The starting design was a 78-residue minibinder that laid two helices against a globin domain-containing protein from Bdelloidea. All structures and outcomes described here were computed, by modelling each complex and assessing its interface, and none was measured.

Target sequence: MGCGSSNATSAAEPNNNITEFAVYARQVKQTWPDIKNIDKLGAKTFAYLLHKYPEFKTFYHIPEAYKTEADLLNADEVKEPGERFIAWYSDIIENSDTKFDEKLREHAIQLNNQGVRATQVKNYGDSLIHVISYELKNGLTVEEKRAWQLFCTQVSNGLAVELAKFPRKSIV

Starting binder sequence: RSEEEKLEVEDKIAGLQLARDYMRALGSGPAIRDFYAANADFFAEMRALMERELAQGEPSGLELEAILREIQEILRTH

Predicted structure:
């Protein structure tokens, strides 16, 4: 009758440090330094996001007159939140192994205050992946591309879970 | 039932679906159980919502029940 696993302070969790998430998060961390230096990554991501999902303009107070992706890309009103988004994503990548859930909860409060709904959160990650894929083309291996897709999905799903805890906000 | 109330239930269902997907992607029994325990209030709220929706005959009750059953299976098999 063994009790070695009852001690939560020791090596009782060595293989528990190797989750599927941890595997693909490591690849994201390894590739991130080169990816974060893509010229205008934040602005490009948000120009794509706001063009493809125009309802997001309300969350960031973007004039409806900015209709084309090119107009959005050149707008300071798009550049600034795009840069903040990349800064946050850099932070969640750096904290993916220790404070991931805490960072998701903190960011979800901000998204909820803006009126973003749980079903819309995936659009951020989808937009980021689109831009990374477009800018790098074949610069990532198939395995690295899959890791990025899985990581962004996990970030989006975690944010959506936190958002689902709040009552709906009206969006006018 | 109001439109706002219907949309609220839809958002909860979506959140629960994404919680299931999040748990499945963790792939590790201890990580899955830690997530479930850390979000115990949310899952309790979803069960209460499921019970309310079932009692009212709403299709959303069956949908919530199916997702909660999947989550229990994830907990059992990891």
């Amino acid at each position: 009758m063994g009790c070695g696993s009852s001690n939560a302070t020791s090596a009782a969790e060595p293989n528990n440090n190797i989750t599927e998430f941890a595997v693909y998060a490591r690849q994201v961390k390894q590739t991130w330094p080169d990816i974060k230096n893509i010229d205008k990554l934040g602005a490009k991501t948000f120009a794509y996001l706001l063009h493809k999902y125009p309802e997001f303009k309300t969350f960031y107070h973007i004039p409806e007159a900015y209709k084309t992706e090119a107009d959005l890309l050149n707008a300071d009103e798009v550049k600034e939140p795009g840069e903040r988004f990349i800064a946050w994503y850099s932070d969640i990548i750096e904290n993916s192994d220790t404070k991931f859930d805490e960072k998701l909860r903190e960011h979800a409060i901000q998204l909820n205050n803006q009126g973003v709904r749980a079903t819309q959160v995936k659009n951020y990650g989808d937009s980021l992946i689109h831009v990374i894929s477009y800018e790098l083309k074949n610069g990532l291996t198939v395995e690295e591309k899959r890791a990025w897709q899985l990581f962004c999905t996990q970030v989006s799903n975690g944010l959506a879970v936190e958002l689902a805890k709040f009552p709906r906000k009206s969006i006018v | 039932r109001s439109e706002e109330e219907k949309l609220e239930v839809e958002d909860k269902i979506a959140g629960l679906q994404l919680a299931r997907d999040y748990m499945r992607a963790l792939g590790s029994g201890p990580a899955i159980r830690d997530f479930y325990a850390a979000n115990a209030d949310f899952f309790a709220e979803m069960r209460a919502l499921m019970e309310r929706e079932l009692a009212q005959g709403e299709p959303s009750g069956l949908e919530l029940e199916a997702i909660l059953r999947e989550i229990q299976e994830i907990l059992r098999t990891h």

Near the beginning of the binder's first helix, L7, E8 and D11 gathered around target R168, with D11 forming salt bridges to both that arginine and target R117. Binder K12 hydrogen-bonded to the backbone of target A164. Farther along, L18, A19 and Y22 lay against the target helix bearing N157 and V161, and Y22 also reached target F100 and D101. The binder's second helix brought F35, N39 and F42 up to target V161, A164 and K165.

## Variant 1: E8→A

The binder edit E8→A was predicted to bind far worse than the starting design, which remained the parent sequence. The glutamate had rested against target R168 and hydrogen-bonded to its backbone, whereas alanine only grazed it. A methyl group cannot accept a hydrogen bond, so the edit probably loosened the hold on this target loop.

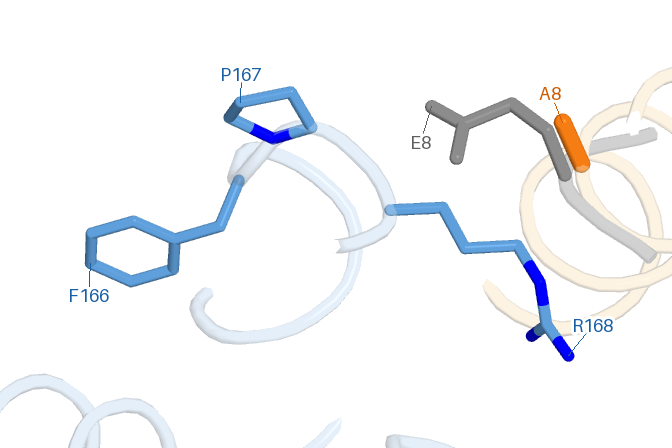
Binder E8→A beside target F166, P167 and R168, with the old side chain in gray, the new one in orange and target residues in blue. Only one of the repeated predictions is pictured each time, with dashes for its possible hydrogen bonds; the text follows the consensus of the predictions, so the two can differ.

## Variant 2: L7→E/F35→W

Predicted affinity rose with L7→E/F35→W, and this became the parent sequence. Binder E7 kept the leucine's contact with target R168 and added a salt bridge. W35 covered target V161 as the phenylalanine had, but with a larger ring system, while binder F42 replaced A19 as another partner of that valine. Charge pairing and fuller hydrophobic cover were both plausible contributors, though neither edit was tested alone.

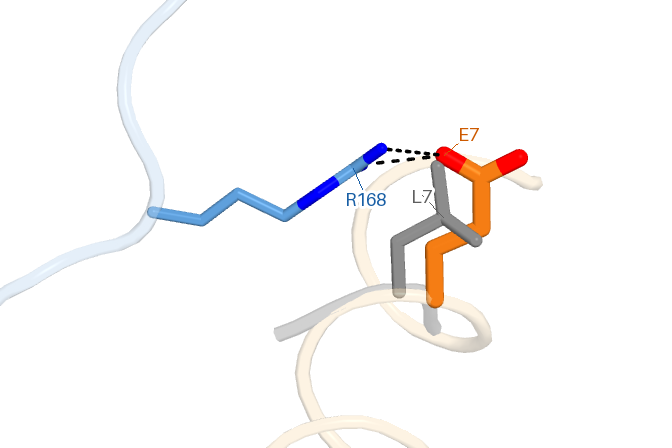
Binder L7→E next to target R168.

## Variant 3: E7→D

E7→D was predicted to be neutral and was not kept. Although shorter by one methylene, aspartate preserved both the packing and the salt bridge with target R168, suggesting that the flexible arginine could accommodate either acid.

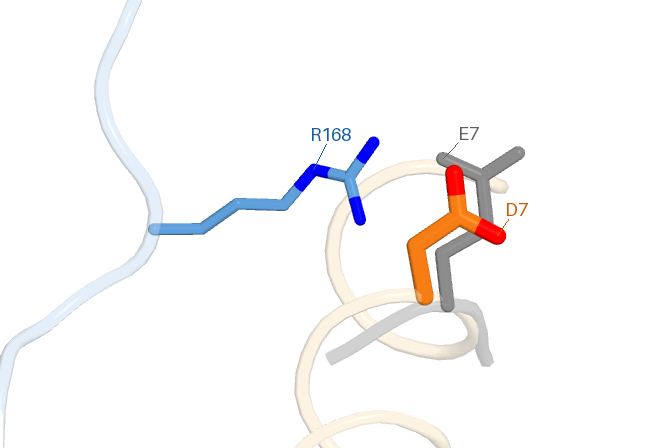
Binder E7→D with target R168.

## Variant 4: L26→S/W35→V

Together, L26→S/W35→V were predicted to destabilize the complex severely. Binder L26 had shared a backbone-to-backbone hydrogen bond with target E20, while serine merely brushed target Q154. V35 no longer held target V161, which also lost binder F42 and regained A19. Uncovering that hydrophobic spot was a likely cost, but its share could not be separated from that of the serine.

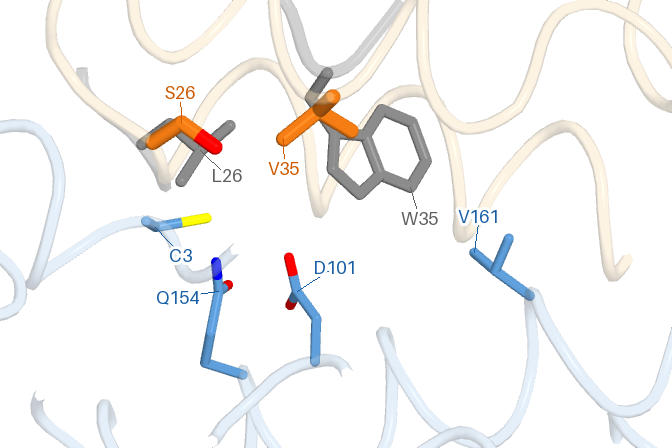
Binder L26→S/W35→V with target C3, D101, Q154 and V161.

## Variant 5: A25→V

With A25→V, predicted affinity fell. The alanine had sat just within reach of target E20, F21 and Q154, and valine made firmer contact with the last two. Those added contacts did not explain the loss, though a β-branched side chain is generally less comfortable in a helix than alanine.

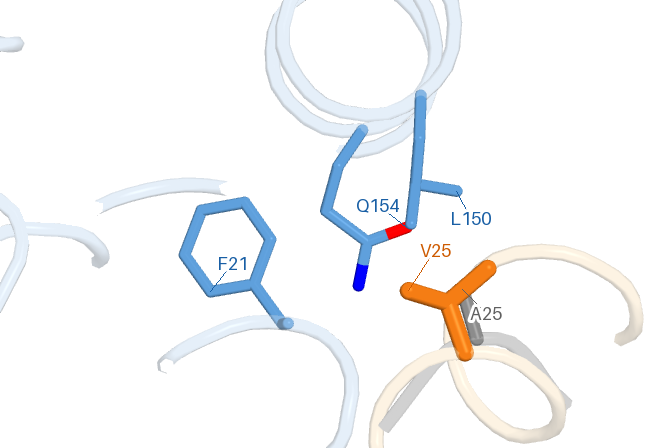
Binder A25→V near target F21, L150 and Q154.

## Variant 6: N39→F

N39→F was predicted to be strongly deleterious. The asparagine, on the binder's second helix, had hydrogen-bonded to target K165, and after the edit the binder could not be placed reliably. The likely problem was a bulky nonpolar ring where the lysine had found a small polar partner.

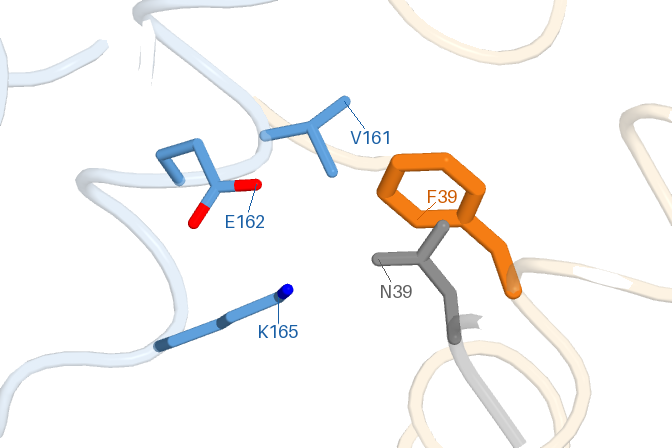
Binder N39→F with target V161, E162 and K165.

## Variant 7: E58→R

The charge reversal E58→R left predicted affinity essentially unchanged, and the parent sequence stood. This position lay in a binder loop where neither side chain made lasting contact with the target, which presumably explained the indifference.

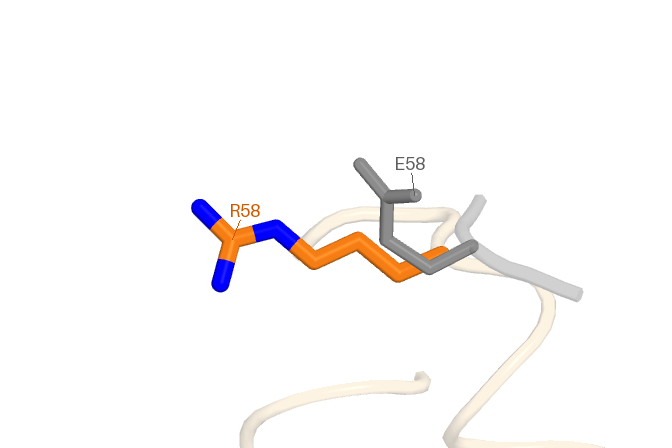
Binder E58→R, with no target residue close enough to draw.

## Variant 8: W35→N/F42→Q

The W35→N/F42→Q variant was predicted to bind much worse. In the parent sequence both rings met target V161, and F42 extended over target A164 and K165. With two polar amides in their place, no dependable binding arrangement emerged. The second helix seemed to need its hydrophobic face, although the double edit did not reveal which ring mattered more.

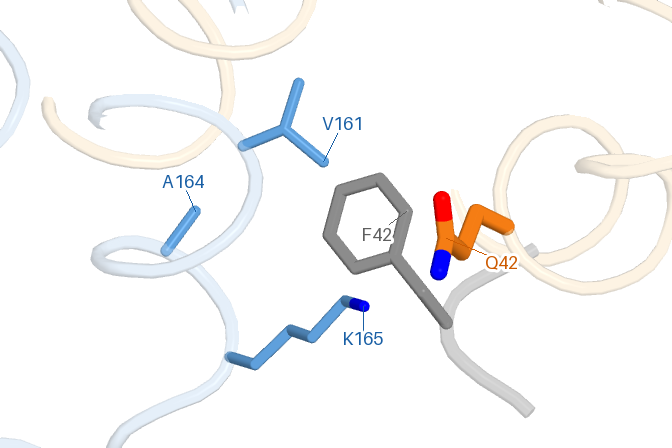
Binder F42→Q with target V161, A164 and K165.

## Variant 9: Y22→E/G27→S

Predicted affinity dropped steeply with Y22→E/G27→S. Binder Y22 had nestled among target F100, Q154, N157 and G158, hydrogen-bonding to D101 and, through its backbone, to Q154. G27, in the following loop, had only skimmed target E20. The variant's position on the target was uncertain. Glutamate was the likelier culprit, since it removed the ring and could bring a negative charge near target D101, but serine may also have contributed.

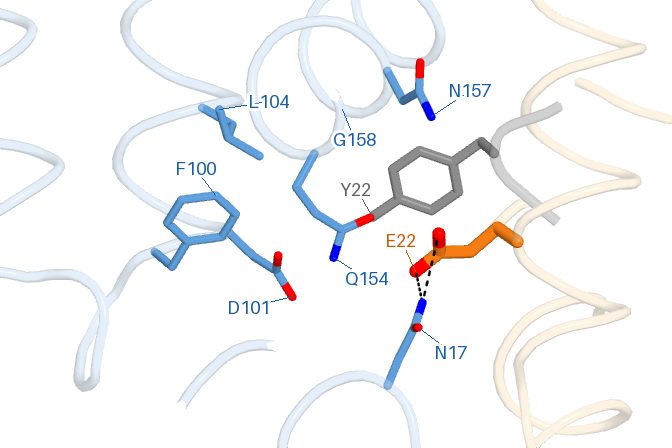
Binder Y22→E among target residues including F100, D101, Q154 and N157.

## Variant 10: Y22→A

Y22→A alone was predicted to destabilize the complex greatly. Alanine offered neither a ring to lie between target F100 and N157 nor a hydroxyl for target D101, and again the model gave no trustworthy placement. Because alanine is uncharged and suits a helix, the result pointed to the tyrosine side chain itself as an anchor.

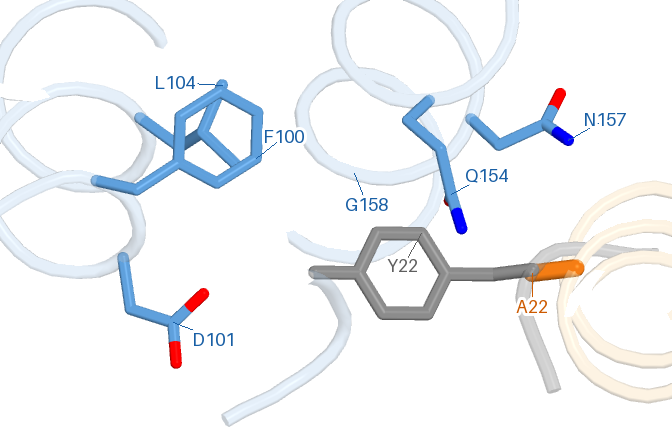
Binder Y22→A with target F100, D101, L104, Q154, N157 and G158.

## Variant 11: A38→D/E45→D

A38→D/E45→D made no appreciable difference to predicted binding, and neither edit was carried forward. Both positions belonged to the binder's second helix, yet neither engaged the target consistently before or after. Even an interface helix could apparently tolerate changes away from its contacts.

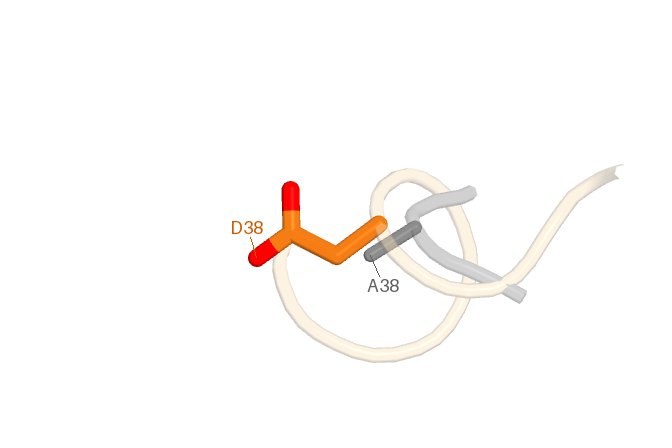
Binder A38→D, with no target residue near enough to show.

## Variant 12: D11→T/Y22→F

The pair D11→T/Y22→F was predicted to bind worse. Threonine gave up the salt bridges to target R117 and R168 and made only glancing contact with target A118 and A164. Phenylalanine retained the ring packing and the backbone hydrogen bond to target Q154, but lacked the hydroxyl for target D101. Binder F42 also slipped off target V161. Either edit could have been responsible, though the milder outcome than with Y22→A suggested that the ring did much of the tyrosine's work.

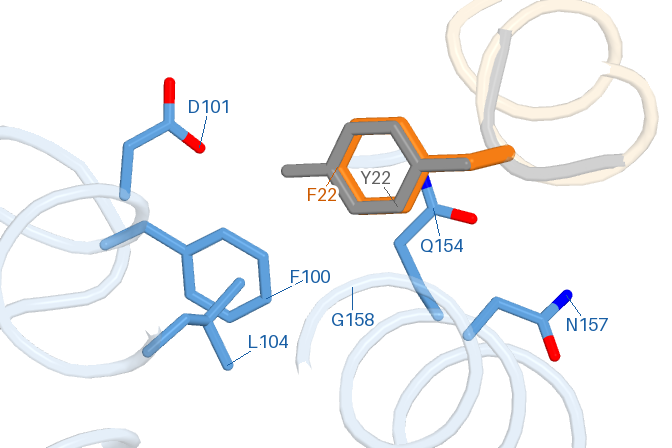
Binder Y22→F amid target F100, D101, L104, Q154, N157 and G158.

## Variant 13: D11→W

D11→W sent predicted affinity sharply down. Tryptophan spread across target A118, L163, A164, P167 and R168, and binder A19 regained target V161, but the salt bridges to target R117 and R168 were gone. Broader contact apparently could not replace a carboxylate between two arginines, and the bulk may have carried its own cost.

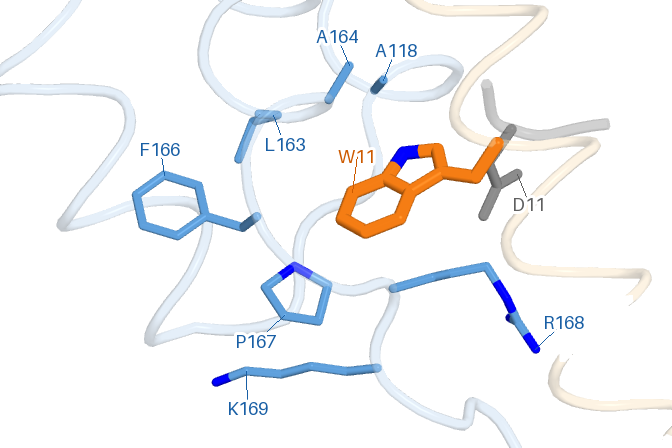
Binder D11→W with target residues including A118, L163, A164, P167 and R168.

## Variant 14: R24→K/G27→K

R24→K/G27→K was predicted to be deleterious. Binder position 24 had no persistent target partner in either form. K27 gained a salt bridge to target E20, and binder E8 picked up target P167, but the backbone hydrogen bond between binder L26 and target E20 disappeared. Replacing the loop glycine may have disturbed the backbone more than an ion pair could repay, though that edit was not isolated.

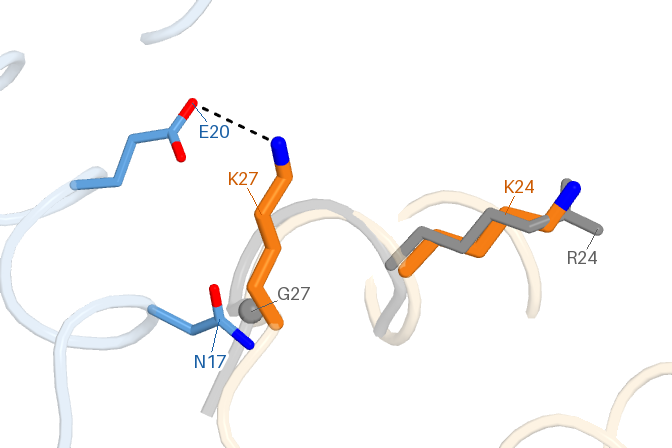
Binder R24→K/G27→K with target N17 and E20.

## Variant 15: L18→G

L18→G was predicted to stabilize the complex and was carried into the new parent sequence. Leucine had leaned on target N157 and A160, whereas glycine scarcely reached target N157 and V161. The gains appeared earlier in the helix, where binder E7 now lay against target R117 and made a backbone hydrogen bond to it, and binder E10 formed a salt bridge with the same arginine. Glycine usually costs helix stability, but removing the side chain may have let this helix settle into a better position.

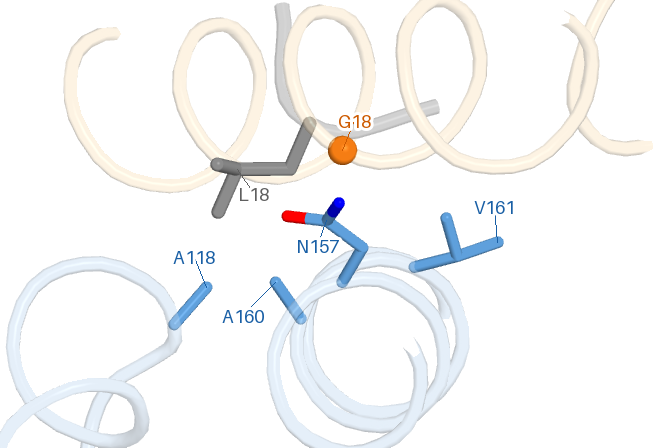
Binder L18→G near target A118, N157, A160 and V161.

## Variant 16: A14→M

The A14→M variant was predicted to bind about as well as the new parent sequence and was not adopted. Methionine met the same target residues as alanine, A118 and T119, so its extra length seemed to be tolerated without finding another partner.

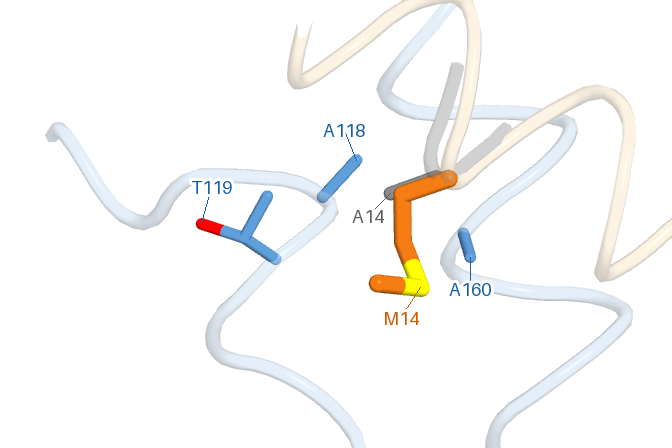
Binder A14→M beside target A118, T119 and A160.

## Variant 17: E10→A

Predicted affinity held steady with E10→A, and the parent sequence kept its glutamate. Alanine lost the salt bridge to target R117 and lightly touched target T119, while binder D11 gained a hydrogen bond to T119 and binder L26 met target T19. These contacts may have compensated, or the bridge may have added little with binder E7 and D11 already at that arginine.

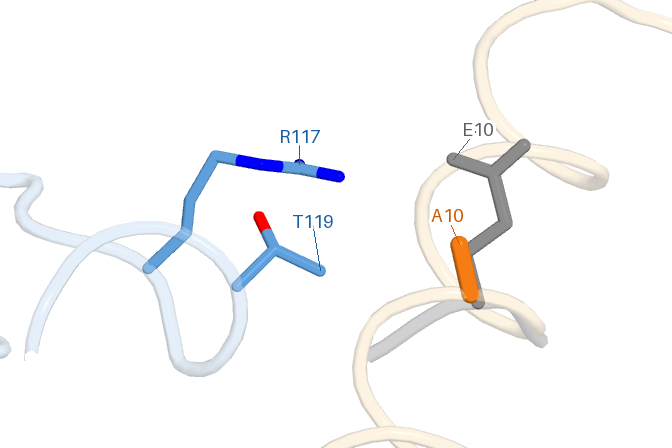
Binder E10→A with target R117 and T119.

## The best design and what the target favored

The best design overall carried L7→E/L18→G/F35→W. It was predicted to bind far better than the starting design, and its interface was modelled with confidence.

Final binder sequence: RSEEEKEEVEDKIAGLQGARDYMRALGSGPAIRDWYAANADFFAEMRALMERELAQGEPSGLELEAILREIQEILRTH

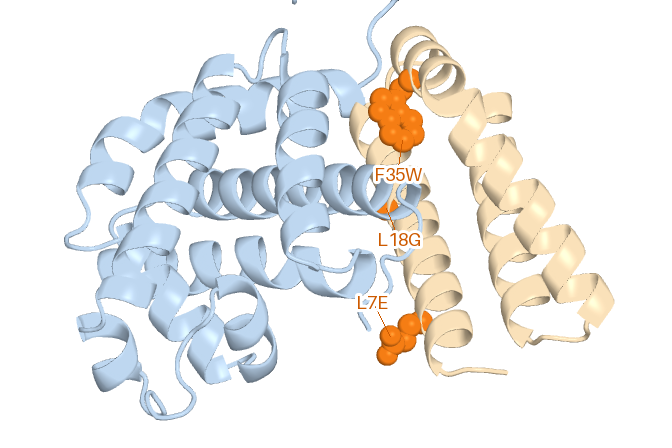
The final complex, with the target in pale blue, the binder in pale orange and the side chains that differ from the start as orange spheres.

The predictions favored an aromatic anchor at binder position 22, best supported as tyrosine, with its ring among target F100, L104, Q154, N157 and G158 and its hydroxyl at D101. On the second helix they favored large hydrophobic residues at 35 and 42 over target V161 and A164, with a small polar partner for target K165 at 39.

Near the target's arginines, the predictions favored acids at binder positions 7, 8 and 11, while the one at 10 was dispensable. In the final model E7, E10 and D11 converged on target R117. The case for binder E8 came from the starting design, where it held target R168.

Small residues fared better at binder positions 18 and 25, and probably at 27, so added contact alone was a poor guide. The changes to avoid, on these predictions, were stripping away the aromatic rings, trading the polar side chains at 11 or 39 for bulky hydrophobic ones, and crowding the first helix where it lay close to the target.